# Designing a nanobody against a Termititenax ATP synthase subunit

The target is the ATP synthase F1 complex delta/epsilon subunit N-terminal domain-containing protein from Termititenax, possibly just one domain of it.

Target sequence: MKCTLVSATEQQIETEITGIFVQAVNGELGVLTGHQPLIAKLKDNSAVRLETAAPAPKIYTVGANSFLQFAGGAAVILTQSFALKVQ

Starting nanobody, numbered sequentially rather than by an antibody scheme: EVQLQESGGGLVQAGGSLRLSCAASGRTSGTIVTGWFRQAPGKEREFVAEIFWLGGTTYYADSVKGRFTISRDNAKNTVYLQMNSLKPEDTAVYYCAAVSTYEKARYYWGQGTQVTVSS

Backbone model:
């Protein structure tokens, strides 16, 4: 599946994602292919973990006012800012 | 491309109310969320409220909860912001914003409407 991170000034498209794991305000939430449509508010300054077939996941930090929408087999993360966490 | 036009701004006394409108035109299919941001002089643009087209779910900044209400009229492609109990701190240019995924996900912005709350 595709996950797109978007802010007012930039976007990043991540493809071939097998799972999306976020810190929603009411607890951790995982989205796999085939998940029903959902919208979740994310905690400020929280991690978004994107899993692929590769062993190491991609991890982003998202800033304030962040939301995940999953619908139509694709995910969009709305945020004021995002940055790839270097590990 | 989505085009957004705000209206309904103006001057109001503290404690008063205003209703802002955001009319959308152009390629409105693929819009996932529409909302409002505001920018006071010398400050960064800040989130106010939004409504997702999926399920009509709404979110608000803490500073406006209980005072502002976002709603939509799908037939008119219009989103409203009802602002009650206005305070001088609410003075700003209010921008309508939408995220559309028609080709790739990105923000679209209106030109802004001035709201001035006098004490």
């Amino acid at each position: 599946m595709k996950c797109t991170l978007v802010s007012a000034t930039e976007q990043q498209i991540e493809t071939e994602i097998t799972g999306i794991f976020v810190q929603a305000v009411n607890g951790e939430l995982g989205v796999l292919t085939g998940h029903q449509p959902l919208i979740a508010k994310l905690k400020d300054n929280s991690a978004v973990r994107l899993e692929t077939a590769a062993p190491a996941p991609k991890i982003y930090t998202v800033g304030a006012n962040s939301f995940l929408q999953f619908a139509g087999g694709a995910a969009v993360i709305l945020t004021q800012s995002f940055a790839l966490k270097v590990q | 491309e989505v085009q957004l036009q705000e209206s309904g701004g103006g001057l109001v006394q503290a404690g008063g109310s205003l209703r802002l409108s955001c009319a959308a035109s152009g390629r409105t299919s693929g819009t996932i969320v529409t909302g409002w941001f505001r920018q006071a002089p010398g400050k960064e643009r800040e989130f106010v409220a939004e409504i997702f087209w999926l399920g009509g779910t709404t979110y608000y900044a803490d500073s406006v909860k209980g005072r502002f209400t976002i709603s939509r009229d799908n037939a008119k492609n219009t989103v409203y912001l009802q602002m009650n109990s206005l305070k001088p701190e609410d003075t700003a240019v209010y921008y309508c914003a939408a995220v559309s995924t028609y080709e790739k996900a990105r923000y679209y912005w209106g030109q802004g409407t001035q709201v001035t709350v006098s004490s």

Every structure and every effect on binding described here comes from computational prediction, not from measurement.

## CDR1 and CDR2 against the target's strands

In our computational screen, p.Val33Ala is predicted to weaken binding. The binder's Val33, in CDR1, rests against the target's Leu78, which the shorter alanine hardly reaches. The binder's Phe47 picks up target Phe67, but its Glu50 loses that ring and its Tyr107 loses target Ala8. Thinner hydrophobic packing may be the cost here, and the starting design remains the template for the next candidate.

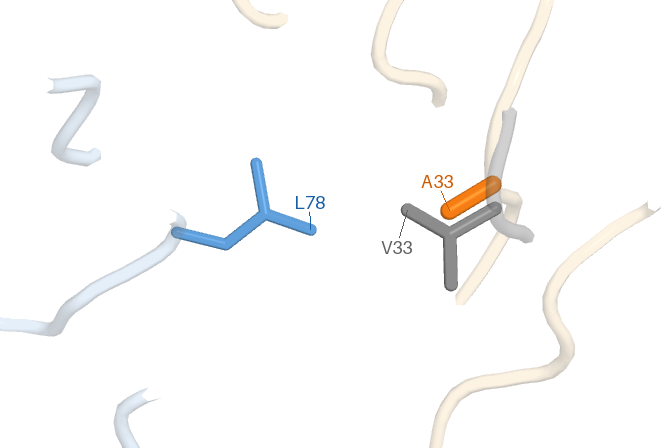
The site of p.Val33Ala beside target Leu78, with the old side chain in gray, the new one in orange and target residues in blue. Each close-up shows one of several predicted models, with close polar atoms joined by dashes; the description keeps to bonds found in a majority of the models.

As a result of p.Phe52Val + p.Tyr59Trp + p.Val99Asn, much of the predicted affinity is lost. In the template, CDR2's Phe52 lies across target Ile39, Phe67, Gln69 and Leu78, while its Tyr59 meets target Ile39, Lys41 and Phe67. CDR3's Val99 touches target Leu78. The candidate has no reliable pose. Shrinking one ring, enlarging another and making a valine polar could each disturb this largely hydrophobic patch, so none can be singled out.

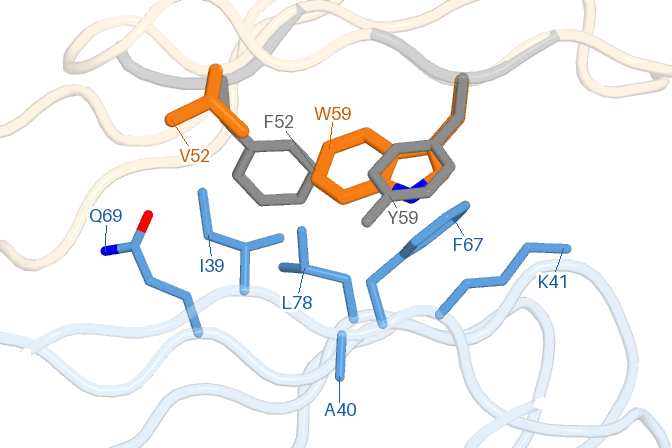
The p.Phe52Val and p.Tyr59Trp side chains laid onto the template's pose, near target Ile39, Lys41, Phe67, Gln69 and Leu78.

Following p.Thr57Ile, modelled binding is enhanced. The binder's Thr57, in CDR2, only grazes target Ile39, whereas isoleucine settles against it. The new side chain keeps threonine's branched shape but is longer and has no hydroxyl, which probably suits this nonpolar neighbor. Ile57 joins the template.

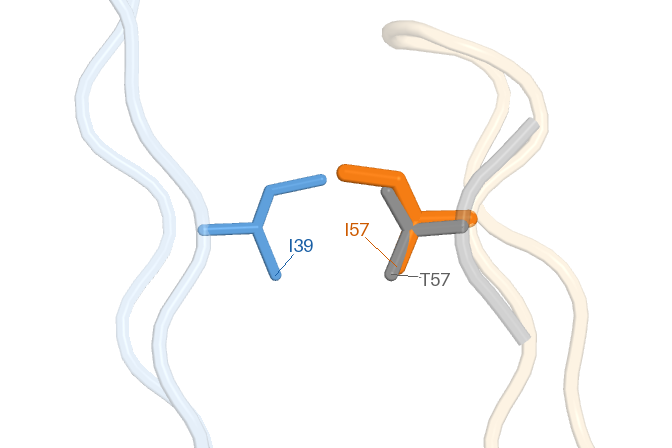
A close view of p.Thr57Ile and target Ile39.

Judged against this new template, p.Val33Ala confers greatly diminished predicted binding. Again the alanine draws back from target Leu78, and the binder's Phe47 gains target Phe67 while its Glu50 loses it. Ile57 does not appear to compensate, and Val33 stays.

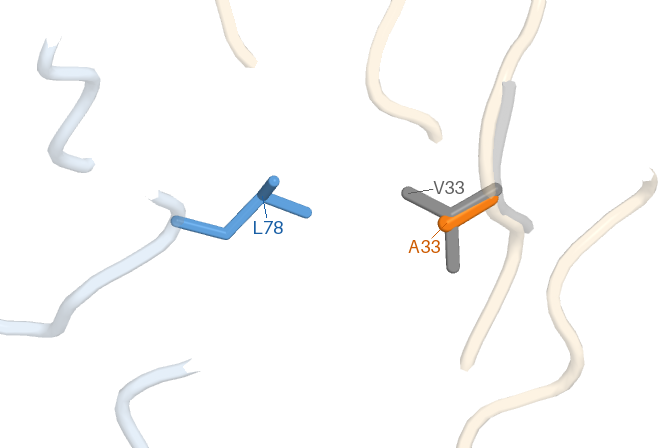
The p.Val33Ala mutation in the Ile57 template, with target Leu78.

## Along the CDR1 and CDR3 loops

The p.Thr31Ile variant is likely to bind about as well as the template. Neither side chain at this CDR1 position keeps up a contact with the target, so the extra hydrophobic surface has no evident partner. The mutation is not adopted.

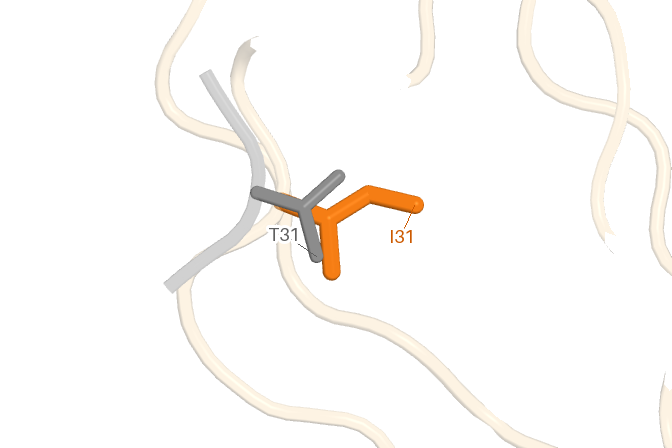
The site of p.Thr31Ile, with no target residue near enough to draw.

Carrying p.Glu103Pro, the binder is expected to attach far less firmly. This CDR3 position has no lasting target contact before or after, but the neighboring Lys104 loses its hold on target Gln11. Proline restricts the backbone and removes an amide hydrogen, so it may reshape the loop. The template keeps Glu103.

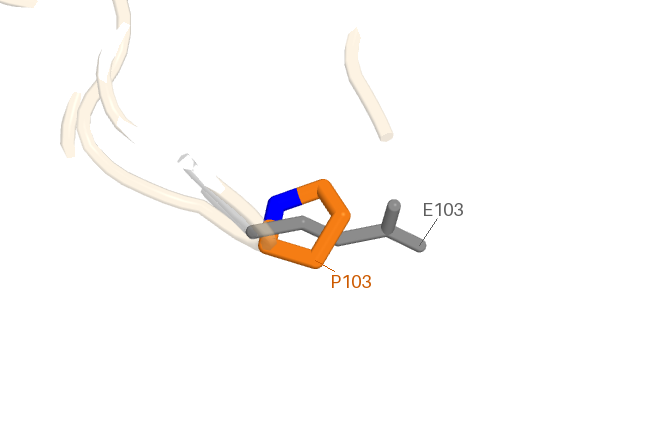
The site of p.Glu103Pro, without any target residue in close range.

Our screen predicts that p.Ile32Asn sharply weakens binding. The binder's Ile32, in CDR1, sits against target Gln69 and Val76, and with asparagine no dependable pose emerges. The two side chains are similar in size, which suggests that this spot needs a nonpolar one. Ile32 is retained.

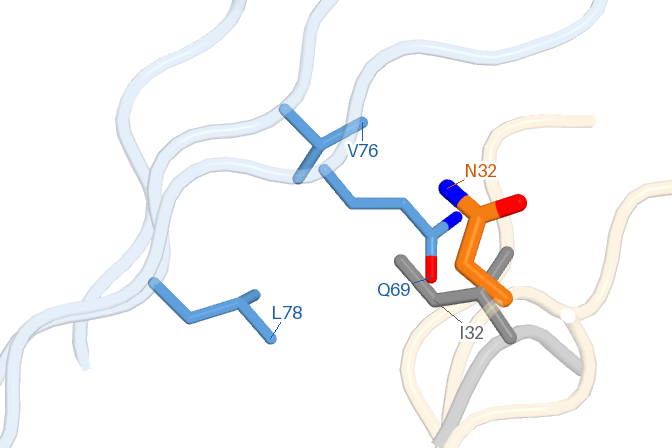
The p.Ile32Asn mutation among target Gln69, Val76 and Leu78.

## Around the target's Phe67, Gln11 and Val76

As a result of p.Val33Ala + p.Glu50Thr + p.Trp53Arg, predicted affinity is gained. The binder's Ala33 again only brushes target Leu78, but in CDR2, Thr50 keeps the contact with target Phe67 that Glu50 lost in the earlier alanine candidates. Neither Trp53 nor Arg53 steadily engages the target. The binder's Phe47 also gains target Phe67, and its Ala105 gains target Val6.

Removing a negative charge beside an aromatic ring is a plausible benefit, though this candidate alone cannot divide the credit. All three mutations enter the template, including the alanine that was unfavorable by itself.

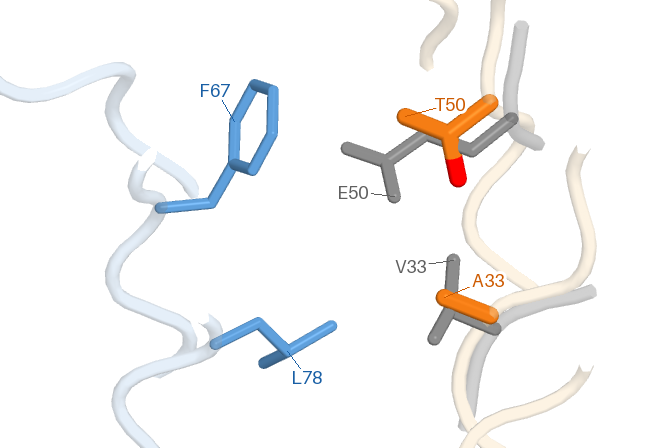
The p.Glu50Thr and p.Val33Ala mutations beside target Phe67 and Leu78.

Following p.Lys104Arg, computed binding is essentially unaltered. CDR3's Lys104 lies against target Gln11, while arginine makes only glancing contact. The positive charge is preserved, and close side-chain packing here seems to matter little. The template keeps its lysine.

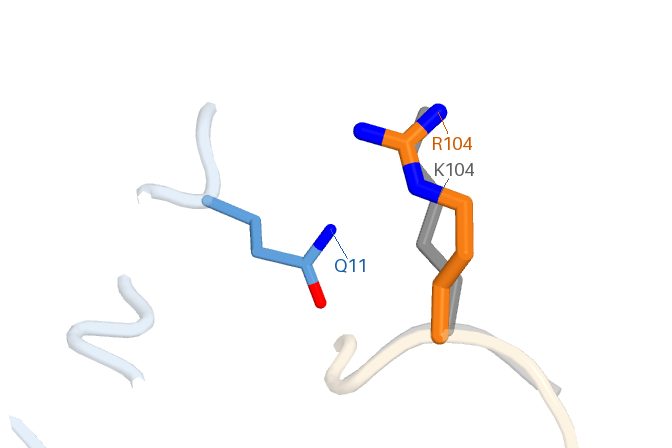
A close view of p.Lys104Arg and target Gln11.

Compared with the template, p.Ile32Val + p.Thr50Val + p.Leu54Gly confers diminished predicted binding. The binder's Val32 still reaches target Gln69 but no longer Val76, and its Val50 maintains the contact with target Phe67. In CDR2, glycine gives up the contacts Leu54 made with target Ile39 and Gln69, although the binder's Phe52 now touches Gln69. Lost packing from the shortened side chains is a likely cause, but the mutations are not separated, and none is kept.

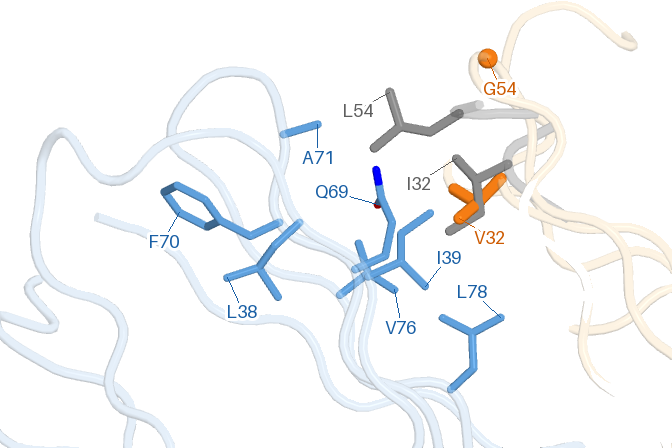
The p.Ile32Val and p.Leu54Gly mutations, with target residues including Ile39, Gln69 and Val76.

The p.Ile32Tyr variant is likely to bind far less avidly than the template. Where the binder's isoleucine fitted against target Gln69 and Val76, tyrosine yields no trustworthy pose. Its long, hydroxyl-tipped ring may be too bulky or too polar for a site that also disfavored asparagine. Ile32 stays.

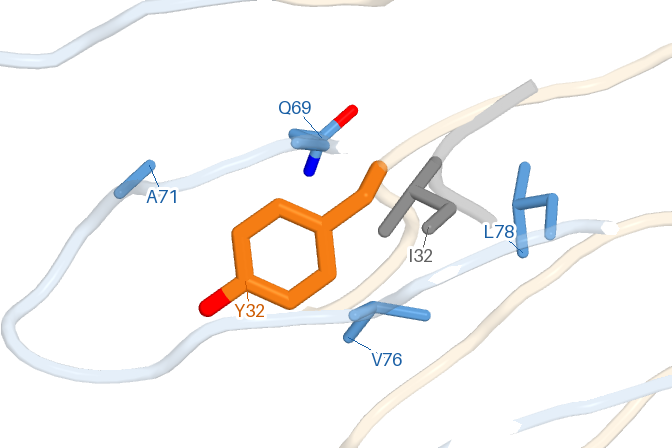
The p.Ile32Tyr mutation among target Gln69, Ala71, Val76 and Leu78.

Carrying p.Thr50Glu, the binder is predicted to attach much less firmly. Its Thr50 sits snugly on target Phe67, whereas the restored glutamate only skims target Phe67 and Leu78. A carboxylate is probably costly to bury beside these hydrophobic residues. This reversal isolates position 50 and shows that threonine matters in the Ala33 and Arg53 background, so Thr50 remains.

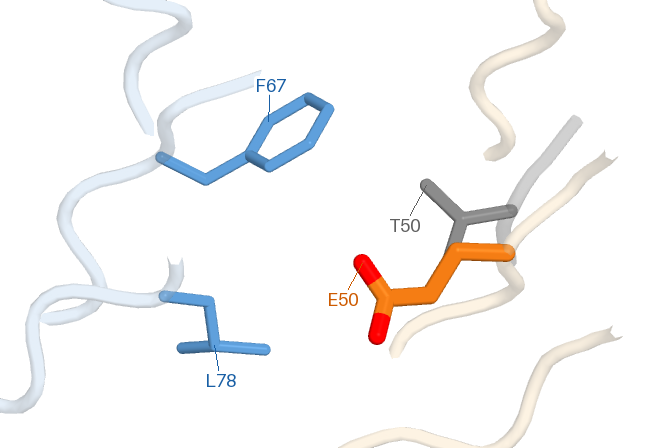
The p.Thr50Glu mutation beside target Phe67 and Leu78.

## CDR1, the target's Lys41 and the CDR3 contacts

In our screen, p.Thr31Ile on the current template is predicted to strengthen binding. As before, neither side chain at this CDR1 position holds a target contact, so the contacts do not explain why a previously neutral mutation now helps. An indirect effect on the altered loops is possible. Ile31 is carried forward.

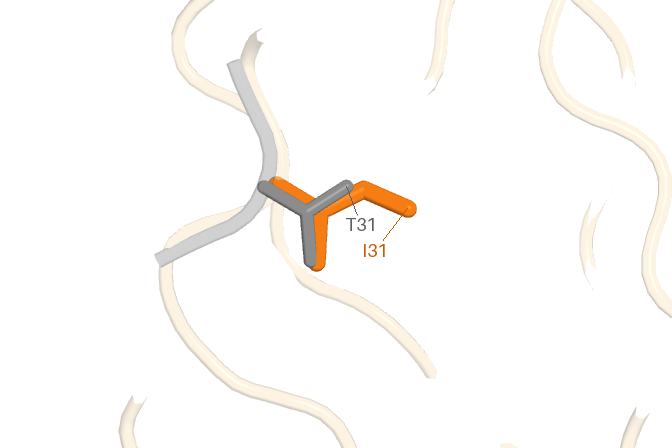
The site of p.Thr31Ile in the updated template, with no target residue near enough to show.

As a result of p.Tyr59Asp, a great deal of predicted affinity is lost. The binder's Tyr59 spans target Ile39, Lys41 and Phe67. Aspartate still touches Lys41 and Phe67 and forms a salt bridge with the lysine, but it no longer reaches Ile39. The binder's Phe47 also loses target Phe67, while its Leu54 and Ala105 gain target Pro37 and Thr4, respectively. The ion pair apparently cannot replace the ring's broad packing, and Tyr59 is kept.

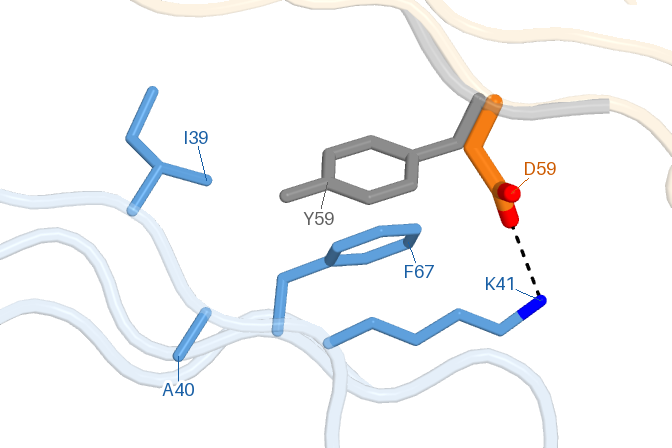
The p.Tyr59Asp mutation with target Ile39, Ala40, Lys41 and Phe67.

Following p.Ile32Phe + p.Tyr59Arg + p.Tyr107Phe, modelled binding is strongly reduced. In the template, CDR3's Tyr107 lies along target Val6, Ser7 and Ala8 and hydrogen bonds to the backbone of target Thr79. Phenylalanine lacks the hydroxyl for such a bond. Meanwhile, the binder's Phe32 adds bulk by target Val76, and its Arg59 brings positive charge near target Lys41. With no reliable pose, these remain possible explanations, and the template is unchanged.

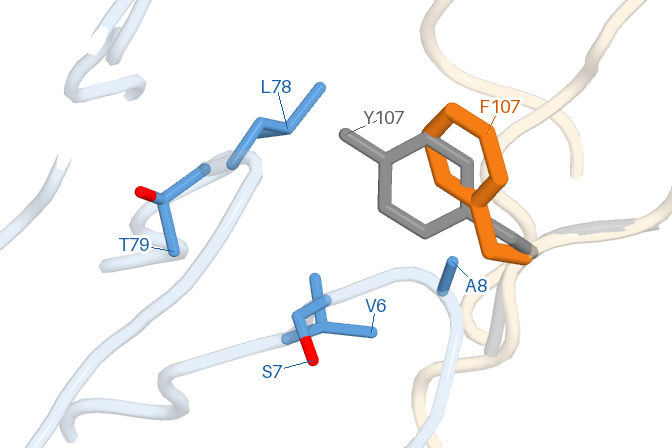
The p.Tyr107Phe side chain laid onto the template's pose, with target Val6, Ser7, Ala8, Leu78 and Thr79.

Judged against the template, p.Ile32Tyr + p.Ala105Pro + p.Tyr107Phe confers much poorer predicted binding. CDR3's Ala105 touches target Val6 and makes a backbone hydrogen bond to target Gln11, which proline could disrupt. The binder again loses its Tyr107 hydroxyl, and no convincing pose is found. However, p.Ile32Tyr alone already had that effect, so this candidate says little about the CDR3 mutations. None is adopted.

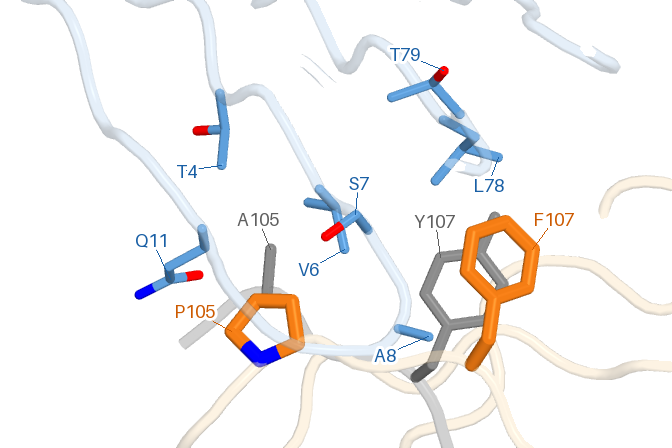
The p.Ala105Pro and p.Tyr107Phe mutations, with target residues including Val6, Ala8, Gln11 and Thr79.

## The interface as a whole

The best design carries p.Thr31Ile + p.Val33Ala + p.Glu50Thr + p.Trp53Arg + p.Thr57Ile. It is predicted to bind far better than the starting nanobody, with a confidently modelled interface.

Final sequence: EVQLQESGGGLVQAGGSLRLSCAASGRTSGIIATGWFRQAPGKEREFVATIFRLGGITYYADSVKGRFTISRDNAKNTVYLQMNSLKPEDTAVYYCAAVSTYEKARYYWGQGTQVTVSS

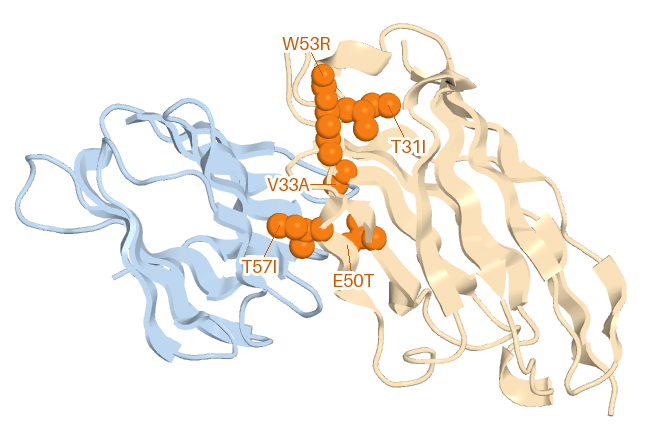
The whole final complex, with the target in pale blue, the binder in pale orange and side chains that differ from the start as orange spheres.

The predictions favor a binder that covers the target's Ile39, Phe67 and Leu78 with uncharged, mostly hydrophobic side chains. In CDR2, that means the rings of Phe52 and Tyr59, aliphatic Leu54 and Ile57, and a small neutral residue such as Thr50, supported by CDR3's Val99 and framework Phe47. CDR1's Ile32 supplies a medium-sized nonpolar side chain for target Gln69 and Val76. The binder's Ala105, Tyr107 and Trp109 cover the target's Val6 to Ala8 stretch, with hydrogen bonds from Ala105 to target Gln11 and from Tyr107 to target Thr79. The evidence is most direct for binder positions 32, 50, 57 and 59, each tested alone.

The predictions disfavor asparagine or tyrosine at binder position 32, proline at 103, and acidic residues at 50 or 59, even when a salt bridge forms. Lysine and arginine serve about equally at 104. The binder's Ile31 and Ala33 depend on context: Ile31 is favored only in the later template, and Ala33 only in the company of Thr50 and Arg53.